# Designing a minibinder for a Solitalea DUF306 protein

The target is a DUF306 domain-containing protein from Solitalea.

Target sequence: MKSKILFTAFLISIVWSGCNTVKTSGLITPENISALVGHRWNLSQLISNGNVIDIGKENIPFMEFTKENKVSGSLGCNNITGGYKFEEGKLKLSPMATTQKICPDMKVEDAFSKALGETTDFKMNEGKLQLFKGKDLLASFSK

Starting minibinder: DRWERIRKMEDVLDKQPGIEAYELVKFIGMGKYVLFYRYVDGRLASIEFDEDEFEDAINEFLKQYKKYLNQ

Co-folded model of the target and the binder:
């Protein structure tokens, strides 16, 4: 009869004057952060080692961003939590903490977890959130 | 393999009556784990370890648990 404890963190947001719409250029800035915040971003495309990973139809991974600089979501089996900030005008994630539950199929979770750890850049194009390693697309999300 | 190492650590924690709760957390992209645990008297503790140090973390936990029993 033992229970488990989950940890969270808070950060301060910075206000920047500017456009409040998603831009076709794809950059996520303090001026357009409202397009990111308040949505459940469901994983719709995942690329690992150059191959598209079949995400399936159940336990779809997702991320949510808050105005309080928090990120939360699911890798499929395990939940994730962390924060975000802007550094040199670019969106950055804090290290993301995840529980270590084991489910029958960990393939999507492992690939998405790896993608999160390798992400260097975030873009928003055509209402989709995209994760990149340099110029290489790692993942796309739909709301 | 990872599943077996996690299960072994949980088995050790589950056998200790002085431990009320615990949780293993991984930090994505860092190759680092933290075992958080709470004693039945409410004290909190943690052990940070790398992905290849599960046995070392178990041994450190057992060392700290023995110290707790002697207090």
């Amino acid at each position: 009869m033992k229970s488990k404890i989950l940890f969270t963190a808070f950060l301060i947001s910075i206000v920047w004057s500017g456009c409040n719409t998603v831009k076709t250029s794809g950059l996520i800035t303090p001026e357009n952060i409202s397009a990111l915040v308040g949505h459940r971003w469901n994983l719709s495309q995942l690329i690992s080692n150059g191959n598209v990973i079949d995400i399936g139809k159940e336990n779809i991974p997702f991320m949510e961003f808050t105005k309080e600089n928090k990120v939360s979501g699911s890798l499929g089996c395990n939940n994730i939590t962390g924060g975000y900030k802007f550094e040199e005008g670019k969106l950055k994630l804090s290290p993301m903490a995840t529980t270590q539950k084991i489910c029958p199929d960990m393939k999507v979770e492992d690939a998405f977890s790896k993608a999160l750890g390798e992400t260097t850049d975030f873009k928003m194009n055509e209402g989709k959130l995209q994760l990149f390693k340099g110029k290489d697309l790692l993942a796309s999300f739909s709301k | 393999d990872r599943w077996e190492r996690i299960r072994k650590m949980e088995d050790v924690l589950d056998k200790q009556p002085g431990i009320e709760a615990y949780e293993l957390v991984k930090f994505i992209g860092m190759g680092k784990y933290v075992l958080f645990y709470r004693y039945v008297d409410g004290r909190l503790a943690s052990i940070e370890f790398d992905e290849d140090e599960f046995e070392d973390a178990i041994n450190e936990f057992l060392k700290q648990y023995k110290k707790y029993l002697n207090q």

All structures and effects described here are computed predictions, and none rests on a binding measurement.

## Side chains around the binder's first strand

The first mutant carries L13Q and Y33T. Binder L13, in the first helix, has no steady contact with the target, while Y33, on the second strand, rests against target Q100. The result is a large predicted loss relative to the starting design, which remains the baseline. The mutant cannot be placed reliably on the target. Threonine may be too short to reach Q100, or glutamine may disturb the binder's own packing.

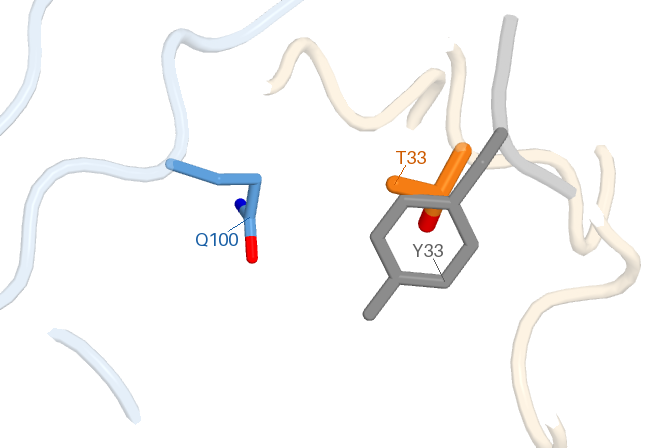
Binder replacement Y33T beside target Q100, with the old side chain in gray, the new one in orange and the target in blue. Dashes in these pictures mark polar contacts in a single prediction; the text goes by what most predictions agree on, which may be fewer bonds.

The next mutant combines E20W, I28R and L44Q. Binder E20 and L44 make no lasting target contact. Loop residue I28 forms a backbone hydrogen bond with target M96 and lies against M96, T98 and L116. The set is predicted to be strongly deleterious, and no dependable binding mode emerges. A charged arginine may suit this largely nonpolar patch poorly, though either other replacement could be responsible.

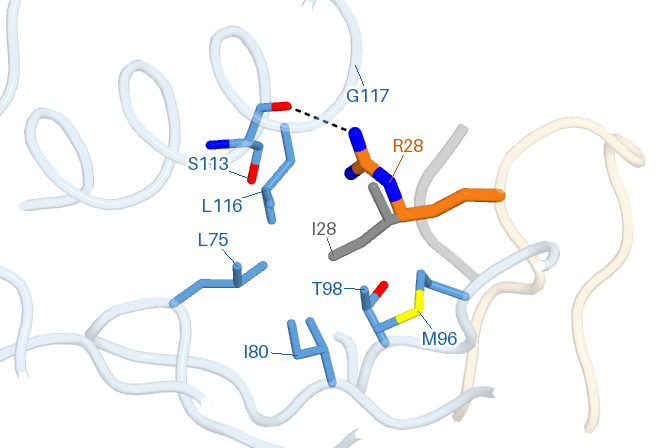
Binder I28R among target residues including M96, T98 and L116.

R2L, E23D and K26R come together. Binder R2, in the first helix, hydrogen-bonds to target Q100 and forms a salt bridge with D110. On the first strand, E23 grazes target T99, while K26 pairs its backbone with T98 and leans on Q100. The outcome is a predicted loss, with the binder's placement uncertain. Leucine cannot make either of arginine's polar interactions, which is one possible cause.

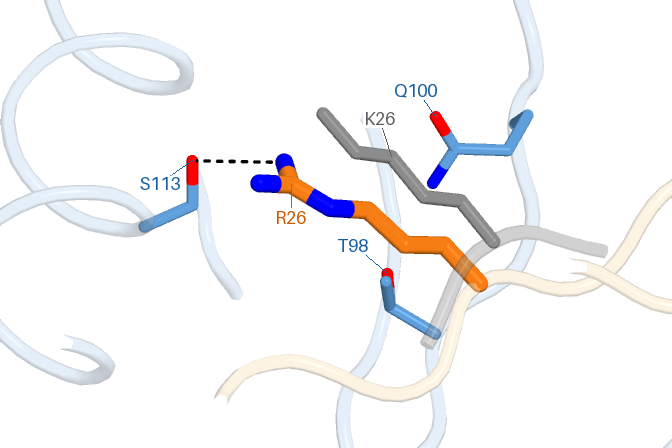
Binder K26R with target T98, Q100 and S113.

K26Y alone puts an aromatic ring in place of the lysine that pairs with target T98 and touches Q100. It is predicted to be beneficial, and this mutant becomes the baseline. Y26 keeps the backbone bond and now lies against both T98 and Q100. Alternate side chains along a strand point the same way, so a broad ring can plausibly cover both. Tyrosine also generally favors strand conformations.

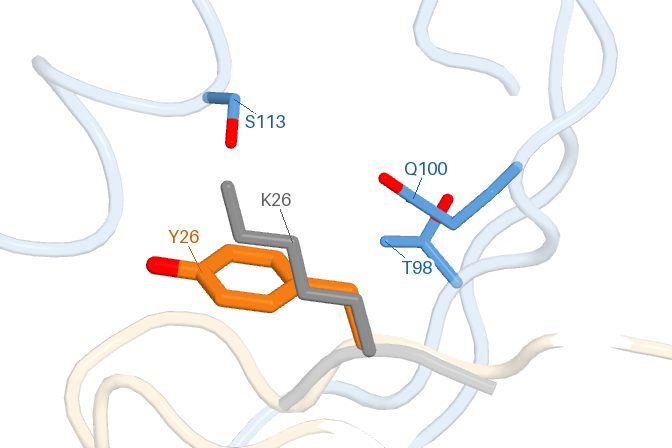
Binder K26Y with target T98, Q100 and S113.

I28V shortens a binder side chain that, in this baseline, touches target M96, T98, S113 and L116. A predicted loss follows. Valine retains the backbone bond to M96 and the contacts with M96 and L116, but no longer reaches T98 or S113. Removing a single carbon probably leaves the patch less well filled, with nothing gained in exchange.

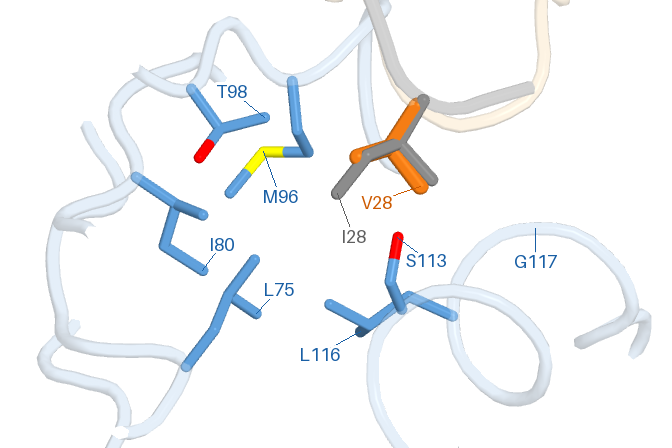
Binder I28V among target residues including M96, T98, S113 and L116.

## The strand's ends and the neighboring helix

The following mutant pairs L24R with M30L. Binder L24, on the first strand, rests on target Q100 and hydrogen-bonds to it backbone to backbone, while loop residue M30 touches P95. This pair gives a large predicted loss. R24 still touches Q100 but lacks the backbone bond, and L30 stays against P95. Weaker strand pairing may contribute, although the two replacements are not separated.

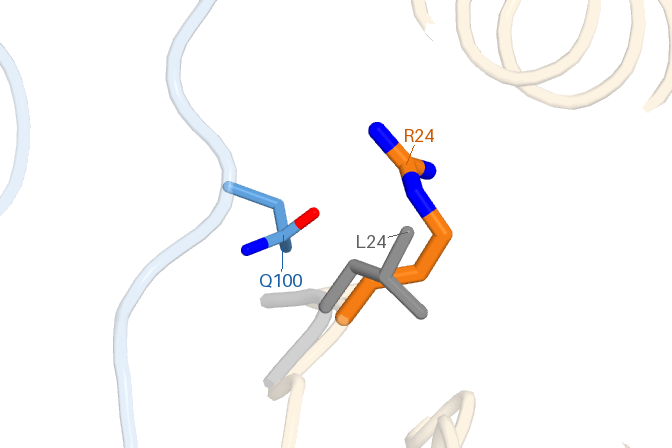
Binder L24R beside target Q100.

W3Y and I28Q alter opposite ends of the interface. Binder W3, in the first helix, contacts target Q100, I102, M106 and D110, and hydrogen-bonds to D110. I28 occupies the patch around M96. Together they bring a predicted gain, and both join Y26 in the baseline.

The binder shifts on the target. Y3 keeps I102, M106 and the hydrogen bond to D110. Q28 gives up isoleucine's nonpolar patch and lies against P95, keeping the backbone pairing with M96 and adding a side-chain hydrogen bond to that residue's backbone. Binder E23 settles against target T99, while Y26 loses its side-chain contact with T98 and M30 leaves P95. An amide can satisfy exposed backbone groups at a strand's edge, which may help, but the credit belongs to the pair.

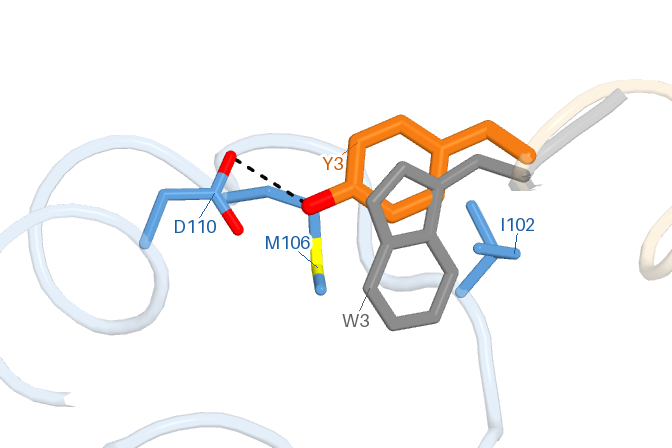
Binder W3Y with target I102, M106 and D110, the old binder being overlaid on the new pose.

A21V, L24I and Q28K are tested together. Binder A21 brushes target K4 and I5, L24 pairs with Q100, and Q28 touches P95 and bonds to the M96 backbone. The combination is predicted to be strongly deleterious, leaving no credible arrangement of the complex. Lysine lacks glutamine's amide, and branching near the backbone at positions 21 and 24 could crowd the strand, but the cause is unresolved.

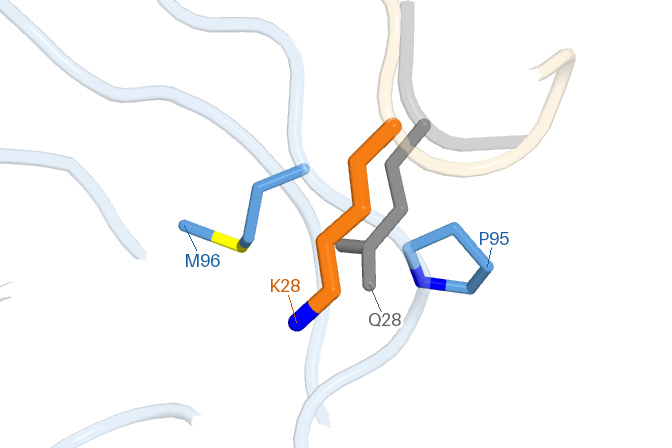
Binder Q28K near target P95 and M96, with the mutant overlaid on the earlier design's pose.

Y26K and Q28I restore two starting residues while retaining Y3. In the baseline, binder Y26 pairs with target T98 and touches Q100, and Q28 engages P95 and M96. The reversal produces a predicted loss.

The binder shifts again. K26 keeps tyrosine's partners, and I28 returns to M96, T98 and L116 without glutamine's extra hydrogen bond. Binder R2 forms its salt bridge with target D110, R7 meets I102 and M30 meets P95, while I6 leaves Q100. Y26 and Q28 together thus appear to matter even with Y3 present, and a longer set of contacts need not mean a better design.

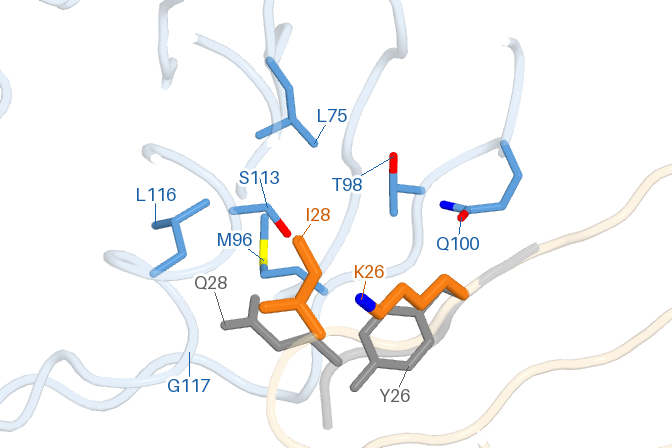
Binder Q28I and Y26K near target M96, T98, Q100 and L116, the old binder being overlaid on the new pose.

## Around target Q100 and I102

One mutant joins R7K, L24R and M30L. Binder R7, in the first helix, only skims target I102. L24 pairs with Q100, and M30 now has no steady partner. The prediction is a large loss, with no reliable placement from which to read a cause.

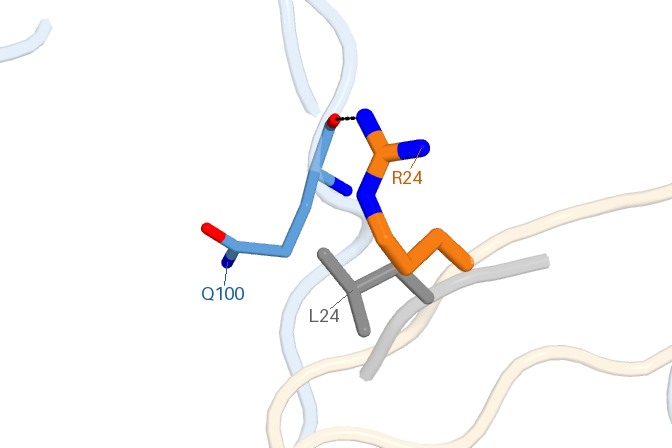
Binder L24R next to target Q100.

Another carries just L24R and M30L, replacing the leucine paired with target Q100 and the methionine that has left P95. This too is predicted to be strongly deleterious, and the complex is again poorly defined. R7K is therefore not needed for the loss.

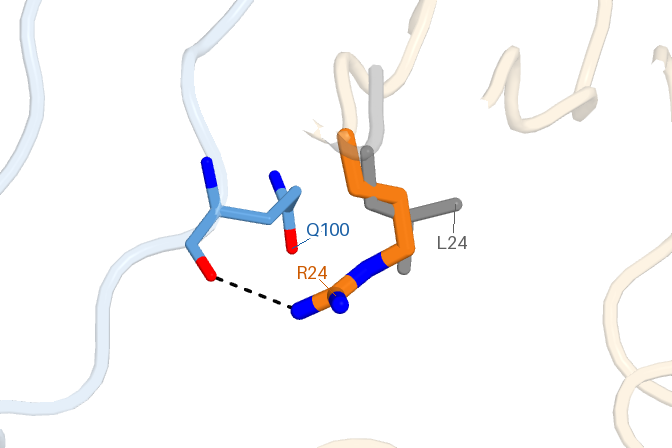
Target Q100 and the binder replacement L24R.

R7K and L24R are then combined with M30 intact, changing the binder residues that skim target I102 and pair with Q100. A large predicted loss results. R24 keeps leucine's interactions and adds a side-chain hydrogen bond to the Q100 backbone, while K7 has no steady contact and binder I6 loses Q100. These small changes do not explain so large an effect. L24R is common to these losses, but it has not been tested alone.

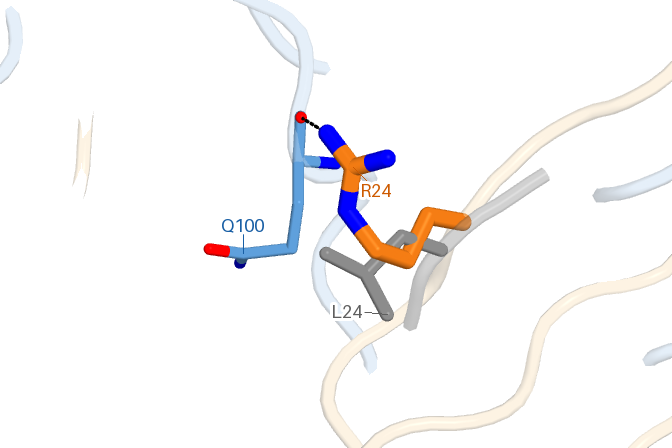
The L24R replacement in the binder, shown with target Q100.

## Along the paired strands

E23D and Y26F each trim a binder side chain. E23 lies against target I5 and T99, and Y26 pairs with T98 and touches Q100. The mutant is predicted to be deleterious. F26 preserves tyrosine's contacts and binder R7 gains contact with target I102, but D23 only grazes T99 and K101. Aspartate's shorter reach and weaker strand preference may be the cost, though the missing tyrosine hydroxyl could also matter.

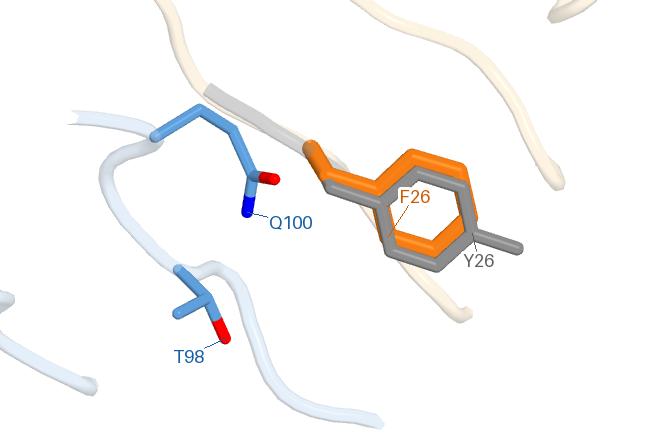
Binder Y26F with target T98 and Q100.

Y22D and Y26R exchange two binder tyrosines for charged residues. Y22 lightly touches target S3 and I5, while Y26 sits at T98 and Q100. Here the predicted loss is large. D22 has no steady contact, and R26 keeps the old partners. The binder shifts, bringing R7 against target I102, but Q28 loses P95 and its side-chain bond to M96. The tyrosines may help hold the strand in a position that serves the loop beyond it.

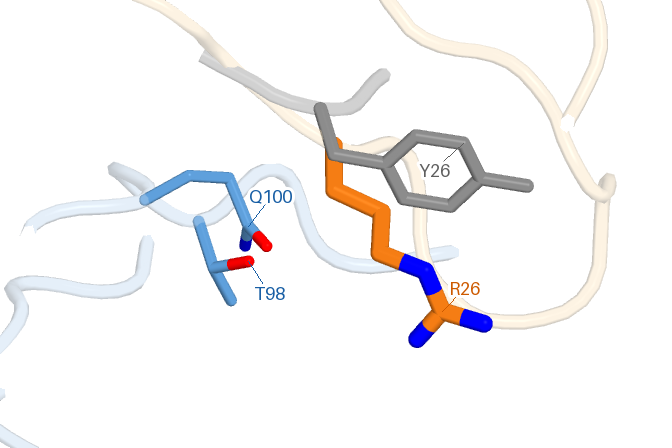
Binder Y26R with target T98 and Q100.

E10K reverses the charge of a binder helix residue that brushes target Q100, K101 and I102, and V25A shrinks the strand residue resting on A97. The pair is predicted to be strongly deleterious. K10 makes no steady contact, and A25 loses A97, only skimming T98, T99 and Q100. Lost packing is a plausible cause, as is repulsion between the new lysine and target K101.

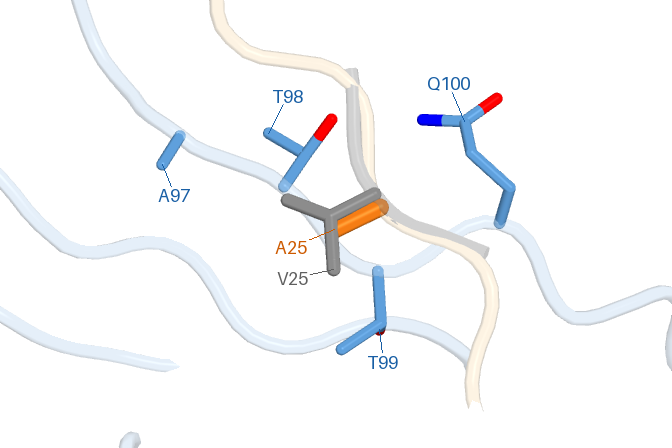
Binder V25A beside target A97, T98, T99 and Q100.

## Where helix and strand meet the target

L24R and M30L appear with D41N. Binder L24 pairs with target Q100, while loop residues M30 and D41 have no steady target contact. The outcome is a large predicted loss, without a trustworthy model of the complex. Removing the charge at position 41 does not rescue the other two replacements.

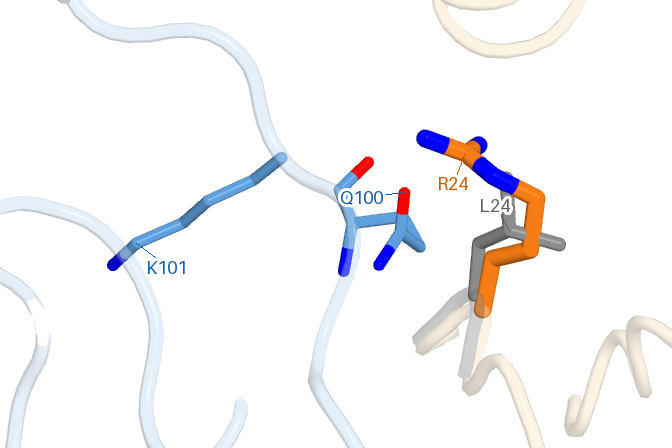
Binder L24R near target Q100 and K101, with the mutant overlaid on the earlier design's pose.

R2H and E10D accompany L24R in a further mutant. Binder R2 hydrogen-bonds to target Q100, E10 brushes Q100, K101 and I102, and L24 pairs with Q100. This combination gives a predicted gain, and all three replacements enter the baseline.

H2 keeps the hydrogen bond, D10 has no steady contact, and binder I6 loses Q100. R24 retains the backbone pairing and adds a side-chain bond to the Q100 backbone. It made the same contacts alongside R7K, where the predicted loss was large, so the contacts do not explain the difference. Replacing R2 might offset the added positive charge, but no mutant isolates this. The effect of a residue can evidently depend on the changes that accompany it.

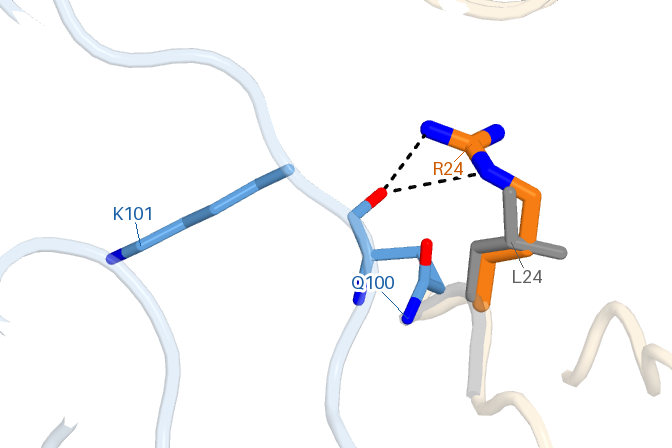
Binder L24R with target Q100 and K101.

R7N and V25F replace the binder arginine that skims target I102 and the valine resting on A97. They are predicted to be strongly deleterious. N7 still skims I102, while F25 contacts T99 instead of A97. Both the smaller and the larger residue at position 25 lose A97, suggesting that valine is the fitting size, although each came with another replacement.

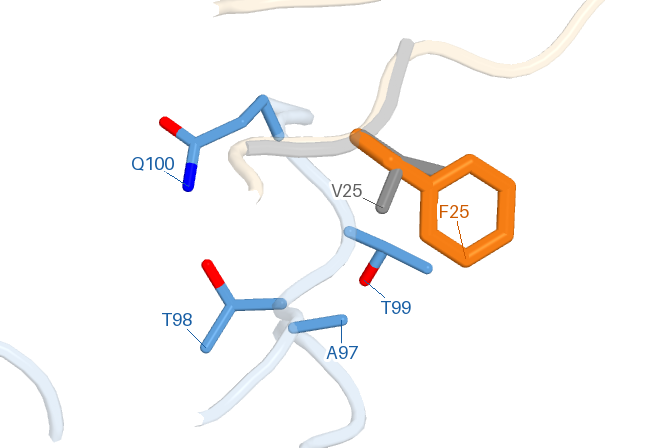
Binder V25F beside target A97, T98, T99 and Q100.

## What the target asks of a binder

The best design carries R2H, W3Y, E10D, L24R, K26Y and I28Q. It shows a large predicted gain over the start, and its interface is modelled with confidence.

Final minibinder: DHYERIRKMDDVLDKQPGIEAYERVYFQGMGKYVLFYRYVDGRLASIEFDEDEFEDAINEFLKQYKKYLNQ

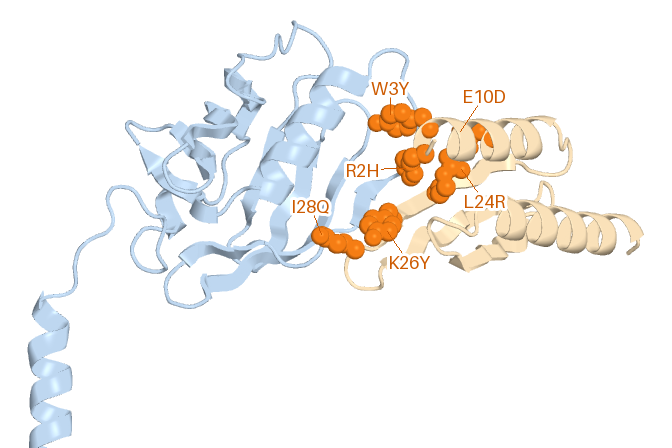
The final complex, with the target in pale blue, the binder in pale orange and side chains that differ from the start as orange spheres.

The predictions favor a binder strand laid along target P95 to Q100, with backbone bonds from binder positions 24, 26 and 28 to Q100, T98 and M96. Tyrosine at 26 has the clearest support, being the only gain from a lone replacement. Position 28 favors glutamine reaching the M96 backbone, at least alongside Y3, and otherwise isoleucine over valine. Binder V25 and F27 supply nonpolar contact with target A97, and E23 reaches T99.

From the binder's helix, the favored arrangement has Y3 covering target I102 and M106 while hydrogen-bonding to D110, with I6 also against I102. Target Q100 is a hub, met by a hydrogen-bonding residue at binder position 2 and by the side chains of R24, Y26 and Y33. Arginine at 24 is favored only in the mutant that also has H2 and D10.

The predictions argue against resizing V25, shortening E23 or Y33, placing positive charges at 26 or 28, and combining R24 with L30 or K7. Most of these cautions come from mutants with several replacements, so they apply more firmly to the combinations than to any single residue.